Biochemist: The target is a bacterial heavy-metal-associated domain-containing protein, with this sequence: MDTTILVVEQLRDRPTADRLRRLLDGEPGVAGVVALEERGEIYVKHNPARTPYTRLLARLEGEGFRARVKL

The binder is a nanobody, starting from this sequence: EVQLQASGGGFVQPGGSLRLSCAASGAIDSDSDMGWFRQAPGKEREFVSAILVSFGGLHYYADSVKGRFTISRDNSKNTVYLQMNSLRAEDTATYYCAWGEFWGGDFIVYYWGQGTQVTVSS

How does it sit on the target?

Structural biologist: It has no reliably predicted placement. All structures and effects here come from computation, not from experiment. Residues are numbered sequentially along each chain, without an antibody numbering scheme.

Biochemist: Describe how the variant with leucine 52 to valine and glycine 56 to threonine binds, compared with the start.

Structural biologist: It is predicted to bind more weakly. Both CDR2 swaps add branching near the backbone, but neither design docks convincingly, so contacts cannot explain the drop. The start remains the running best.

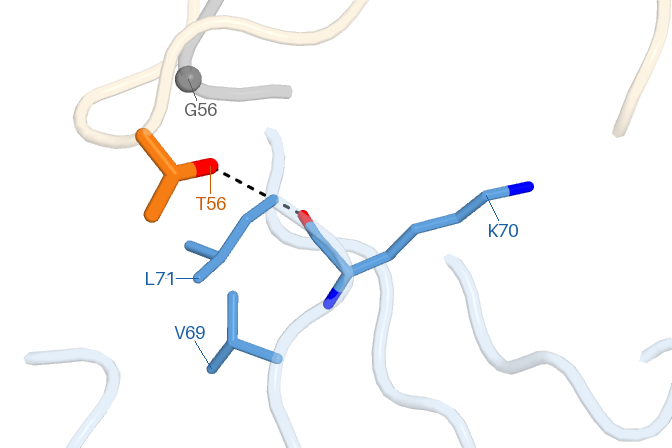
Glycine 56 to threonine near target Val69, Lys70 and Leu71, with the old binder laid onto the new pose; close-ups show old side chains in gray, new ones in orange and target residues in blue. Dashes in these pictures mark polar contacts in a single prediction; the discussion ignores those that don't recur across predictions.

Biochemist: Would it bind better or worse after serine 32 to alanine and glycine 105 to asparagine?

Structural biologist: Neither, the prediction is similar. CDR1 loses a hydroxyl and CDR3 gains an amide, but the placement stays uncertain. Neither swap is kept.

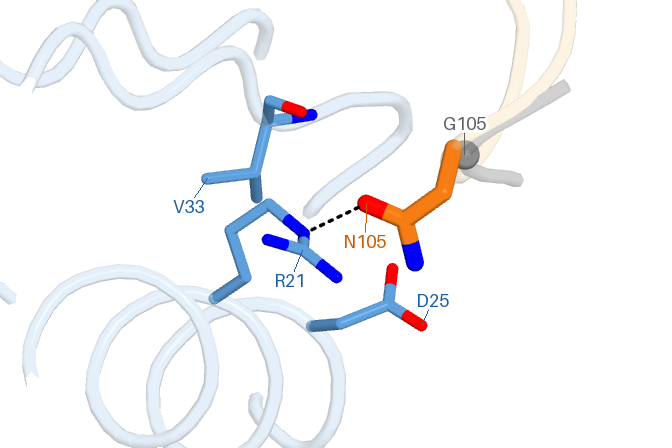
Glycine 105 to asparagine, with target Arg21, Asp25 and Val33.

Biochemist: Is it a worse binder after phenylalanine 102 to tryptophan with glycine 105 to asparagine?

Structural biologist: No, it is predicted to bind better, and a definite pose emerges. In CDR3, Trp102 rests against target Val34, hydrogen-bonds to the backbone of target Val33, and uses its own backbone to bond with target Lys45. Asn105 lies against the target's helical Arg21. Tryptophan offers a ring NH that phenylalanine lacks, which may suit an exposed strand edge, though it is never tried alone. Both swaps enter the running best.

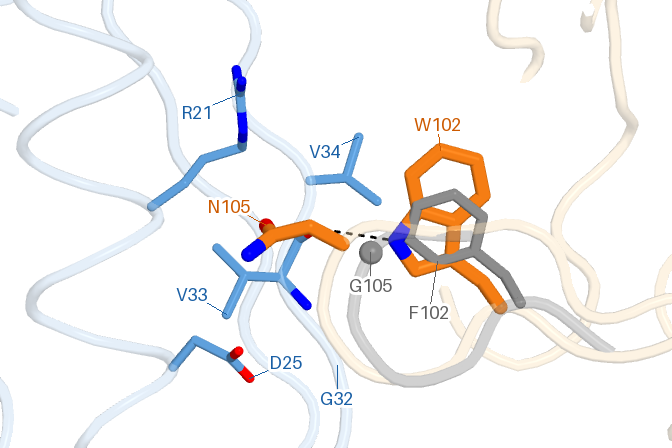
Phenylalanine 102 to tryptophan and glycine 105 to asparagine, with target Arg21, Val33 and Val34.

Biochemist: How does the leucine 52 to aspartate variant compare?

Structural biologist: Its predicted binding is far weaker. The CDR2 leucine leans on target Val34, and with aspartate the pose becomes unreliable. A charge is probably costly beside that hydrophobic side chain, so leucine stays.

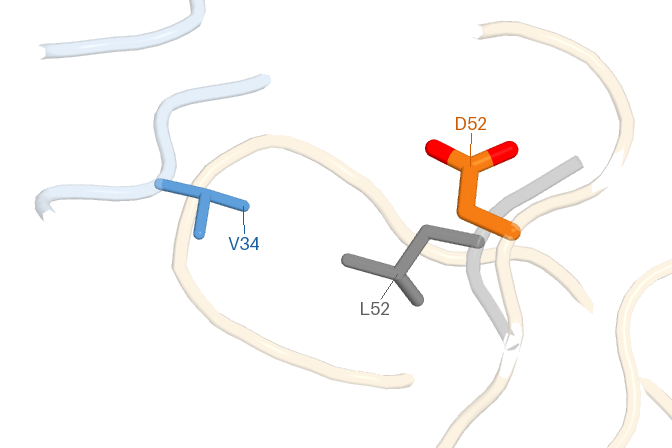
Leucine 52 to aspartate, laid onto the earlier pose beside target Val34.

Biochemist: Better or worse after glutamate 101 to aspartate?

Structural biologist: Neither, it should be similar. Glu101 in CDR3 forms a salt bridge with target Lys45, while aspartate, one carbon shorter, makes no lasting contact. That bridge therefore seems to contribute little. The running best keeps glutamate.

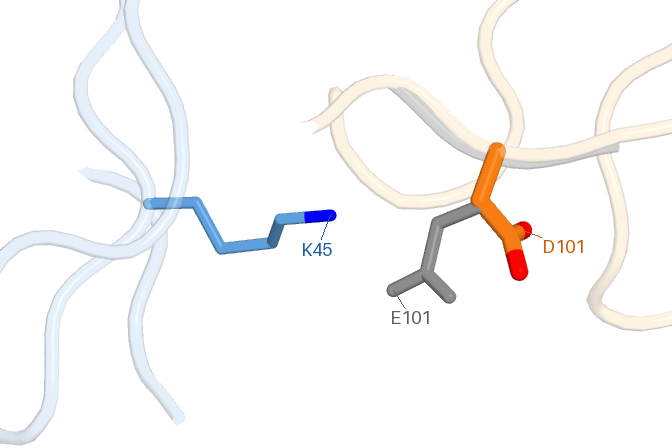
Glutamate 101 to aspartate, with target Lys45.

Biochemist: Does phenylalanine 55 to valine make it a worse binder?

Structural biologist: No, the model has it binding better. The CDR2 phenylalanine contacts target Gly32, Val34, Tyr43, Val44 and Lys45, whereas valine keeps only Tyr43 and Lys45. Nearby, binder Gly56 takes over from Ser54 in making a backbone hydrogen bond to target Thr3. Binder Trp102 gains contact with target Gly32, and binder Leu52 eases off target Val34. Perhaps the smaller side chain lets both loops settle more comfortably. Val55 is carried forward.

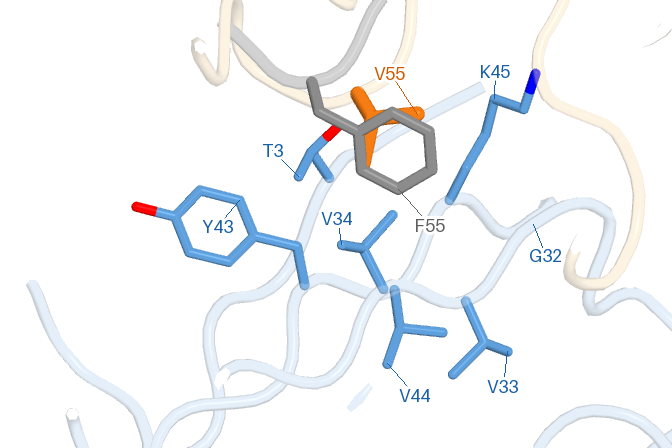
Phenylalanine 55 to valine, with target Thr3, Gly32, Val34, Tyr43 and Lys45.

Biochemist: Describe the variant with glycine 56 to lysine and glutamate 101 to glutamine.

Structural biologist: It is expected to bind much more weakly than the running best, with no dependable pose. Gly56 had bonded to target Thr3, and Glu101 to target Lys45. Adding a positive charge and removing a negative one may be unfavorable near that lysine, or position 56 may need glycine's flexibility. Both swaps are dropped.

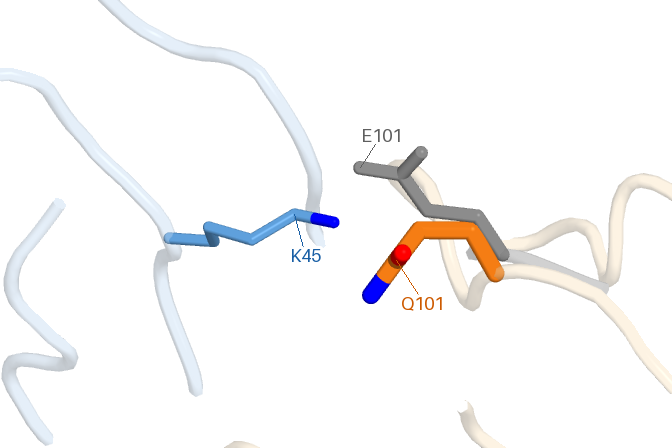
Glutamate 101 to glutamine, laid onto the earlier pose beside target Lys45.

Biochemist: Would glycine 104 to valine bind better or worse?

Structural biologist: Far worse, by prediction. Gly104 in CDR3 makes backbone-to-backbone hydrogen bonds with Ala31 and Val33 on a target strand, and with valine the docking turns uncertain. Such pairing needs a close approach, which a side chain branched next to the backbone may hinder. Glycine stays.

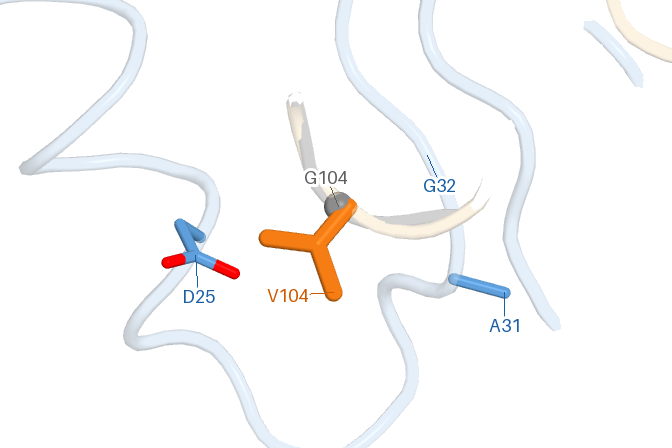
Glycine 104 to valine, with target Asp25, Ala31 and Gly32.

Biochemist: Is it a worse binder after serine 54 to valine and leucine 58 to glutamate?

Structural biologist: Yes, predicted binding is much worse, and no clear placement survives. In CDR2, Ser54 had touched and hydrogen-bonded to target Lys45, while Leu58 covered target Val34, Leu36 and Tyr43. Valine's side chain cannot make that bond, and glutamate brings charge to a hydrophobic patch. Either could be responsible, and neither is kept.

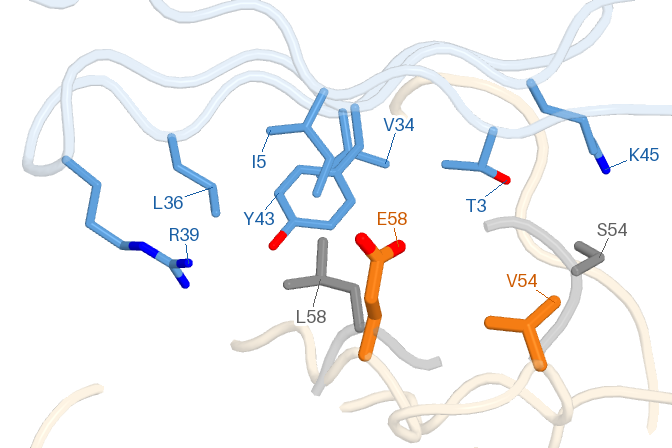
Leucine 58 to glutamate and serine 54 to valine, laid onto the earlier pose with target Val34, Leu36, Tyr43 and Lys45.

Biochemist: How does glycine 56 to alanine with glycine 104 to lysine compare?

Structural biologist: It binds more weakly in the model. Ala56 touches target Thr3 and Tyr43, but the backbone bond to Thr3 is gone. Lys104 preserves the strand pairing, forms a salt bridge with target Asp25, and hydrogen-bonds to the backbones of target Asp25 and Val30. So position 104 can accommodate a side chain, yet added contacts do not ensure a gain. The lost bond or strain at either position might outweigh them. Both glycines stay.

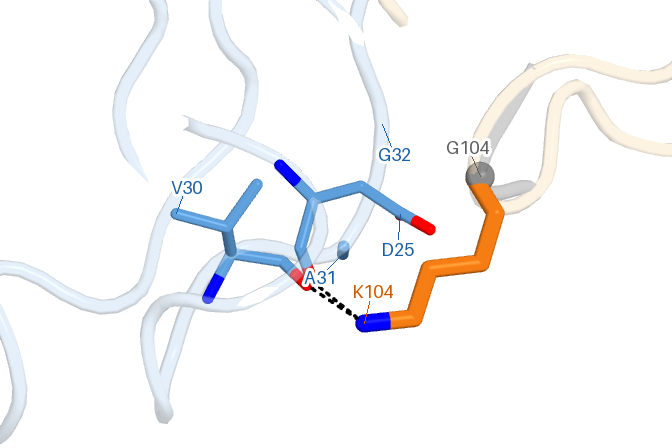
Glycine 104 to lysine, with target Asp25, Val30, Ala31 and Gly32.

Biochemist: Better or worse after leucine 58 to isoleucine and asparagine 105 to aspartate?

Structural biologist: Much worse, the prediction says. Ile58 keeps target Val34 and Tyr43 but misses Leu36. Asp105 only grazes target Arg21 and Val33, with no salt bridge to the arginine, and binder Trp102 loses target Gly32. These conservative swaps seem to loosen the fit of both loops, and both are discarded.

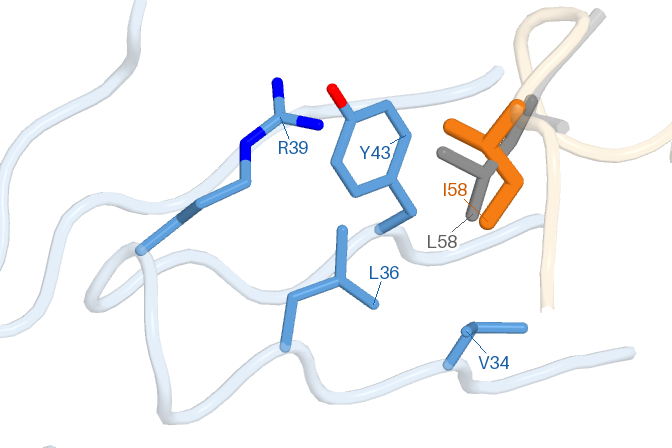
Leucine 58 to isoleucine, with target Val34, Leu36, Arg39 and Tyr43.

Biochemist: Is it worse after valine 55 to threonine and asparagine 105 to methionine?

Structural biologist: Yes, it is computed to bind far worse, without a trustworthy pose. Threonine puts a hydroxyl where valine met target Tyr43 and Lys45, and methionine replaces the compact amide beside target Arg21 with a longer, nonpolar chain. Either might be a mismatch. The running best is unchanged.

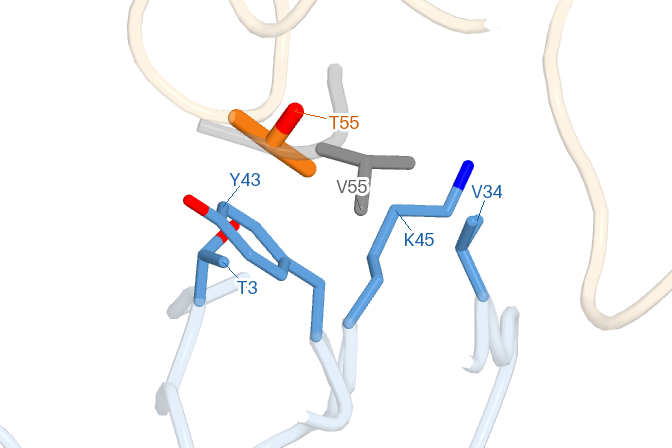
Valine 55 to threonine, laid onto the earlier pose with target Thr3, Val34, Tyr43 and Lys45.

Biochemist: Describe the variant with leucine 58 to tyrosine and tryptophan 102 to glutamate.

Structural biologist: Its modelled binding is far weaker, and it docks differently. Leu58 and Trp102 both lay against target Val34, with the tryptophan also supplying hydrogen bonds, but neither replacement keeps a stable contact. Tyrosine may be too bulky, and glutamate is a poor substitute for a broad aromatic ring. Neither is retained.

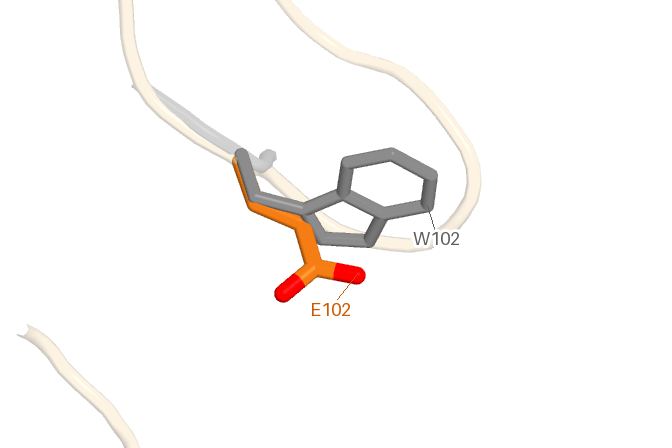
Tryptophan 102 to glutamate, with the old binder laid onto the new pose and no target residue near enough to draw.

Biochemist: Better or worse after valine 55 to isoleucine and leucine 58 to phenylalanine?

Structural biologist: Far worse in the prediction, which no longer settles on a pose. Both positions stay hydrophobic but grow, and both previously touched target Tyr43. I suspect crowding there, though neither swap is isolated. Val55 and Leu58 stay.

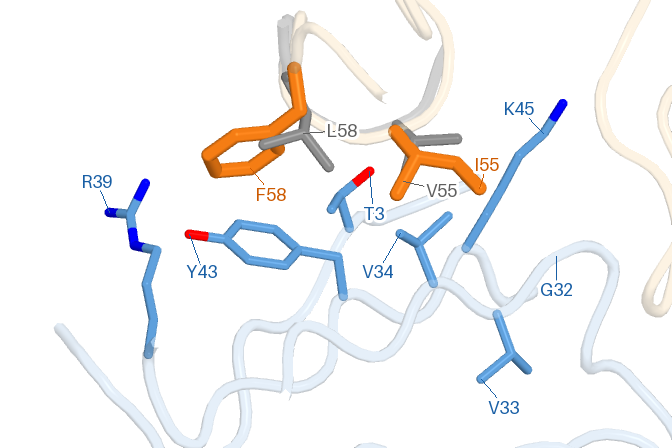
Valine 55 to isoleucine and leucine 58 to phenylalanine, with target Val34, Arg39, Tyr43 and Lys45.

Biochemist: Is it a worse binder after serine 32 to alanine and isoleucine 108 to glutamate?

Structural biologist: No, it is expected to bind better. Neither position, in CDR1 and CDR3 respectively, holds a consistent target contact before or after, so contacts do not explain the gain. An effect on loop shape or overall charge is possible. Both swaps join the running best.

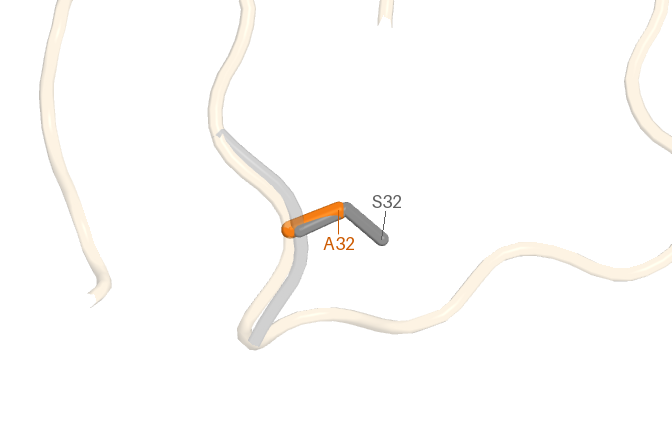
Serine 32 to alanine, with no target residue near enough to draw.

Biochemist: How does valine 55 to isoleucine with leucine 58 to asparagine compare?

Structural biologist: It is predicted to bind much more weakly, and its placement is doubtful. Asparagine puts a polar amide where leucine covered target Val34, Leu36 and Tyr43. But Ile55, replacing the valine against target Tyr43 and Lys45, is now common to two weaker variants and could also matter. Both are set aside.

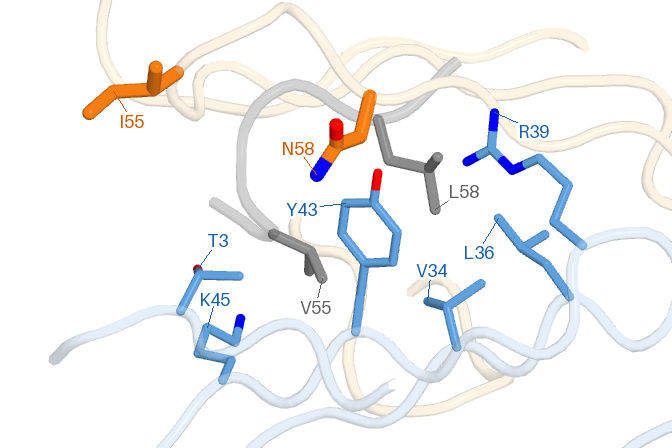
Valine 55 to isoleucine and leucine 58 to asparagine, laid onto the earlier pose with target Val34, Leu36, Tyr43 and Lys45.

Biochemist: Better or worse after leucine 52 to isoleucine and glycine 104 to asparagine?

Structural biologist: Much worse, as modelled, with no secure pose. Leu52 only brushes target Val34 by now, while Gly104 pairs with the backbone of target Ala31 and Val33. Disturbed pairing is plausible, although isoleucine could instead reshape CDR2. Neither swap is adopted.

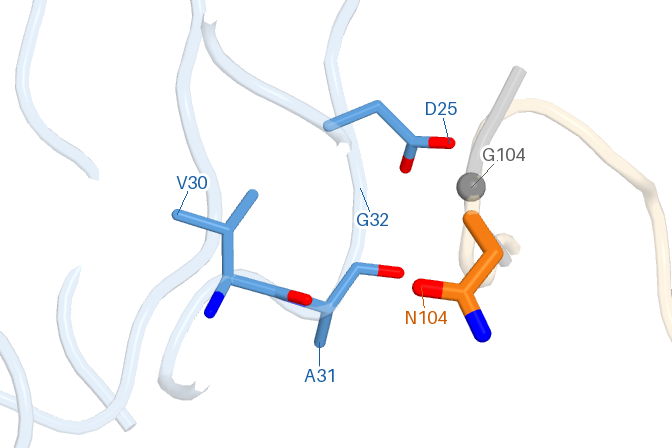
Glycine 104 to asparagine, with target Asp25, Val30, Ala31 and Gly32.

Biochemist: Is it worse after serine 54 to threonine and tryptophan 103 to leucine?

Structural biologist: No, predicted binding improves. Thr54 keeps serine's hydrogen bond to target Lys45. In CDR3, Trp103 had rested on target Ala31, while leucine only skims Ala31 and Lys45. The large ring seems dispensable, but the contacts do not explain the gain or reveal which swap supplies it. Both are kept.

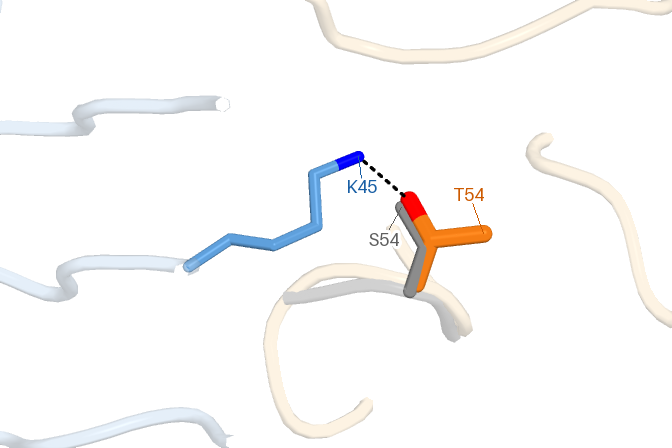
Serine 54 to threonine, with target Lys45.

Biochemist: Which design is best overall?

Structural biologist: That last variant, with a confidently modelled interface and far better predicted binding than the start. It carries Ala32, Thr54, Val55, Trp102, Leu103, Asn105 and Glu108, and its sequence is: EVQLQASGGGFVQPGGSLRLSCAASGAIDSDADMGWFRQAPGKEREFVSAILVTVGGLHYYADSVKGRFTISRDNSKNTVYLQMNSLRAEDTATYYCAWGEWLGNDFEVYYWGQGTQVTVSS

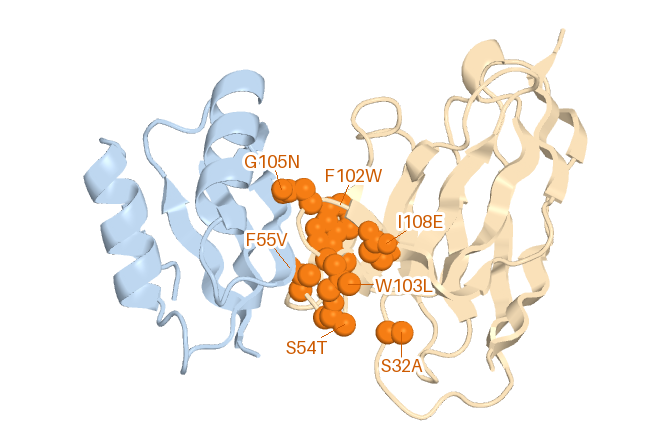
The final complex, with the target pale blue, the binder pale orange and side chains that differ from the start as orange spheres.

Biochemist: What does this target want from a binder?

Structural biologist: The predictions favor hydrophobic cover over its strands, bordered by hydrogen bonds. Binder Leu58 and framework Tyr60 cover target Val34 and Leu36, while a compact Val55 suits target Tyr43 and Lys45. In CDR3, a large aromatic Trp102 and a small Gly104 engage the target strand from Ala31 to Val34, with a neutral Asn105 against target Arg21. A hydroxyl side chain at binder position 54 bonds to target Lys45, and the backbone of binder Gly56 to target Thr3.

Salt bridges link binder Glu101 to target Lys45, apparently a minor contribution, and framework Asp63 and Lys66 to target Arg14 and Glu38. Those framework residues also lie near like charges, target Glu37 and Arg14 respectively, and are never varied.

The single swaps argue against aspartate at binder position 52, phenylalanine at 55 and valine at 104. Less directly, the paired swaps argue against replacing Gly56, Leu58 or Trp102. Throughout, the predictions favor a close fit over extra bulk or extra contacts.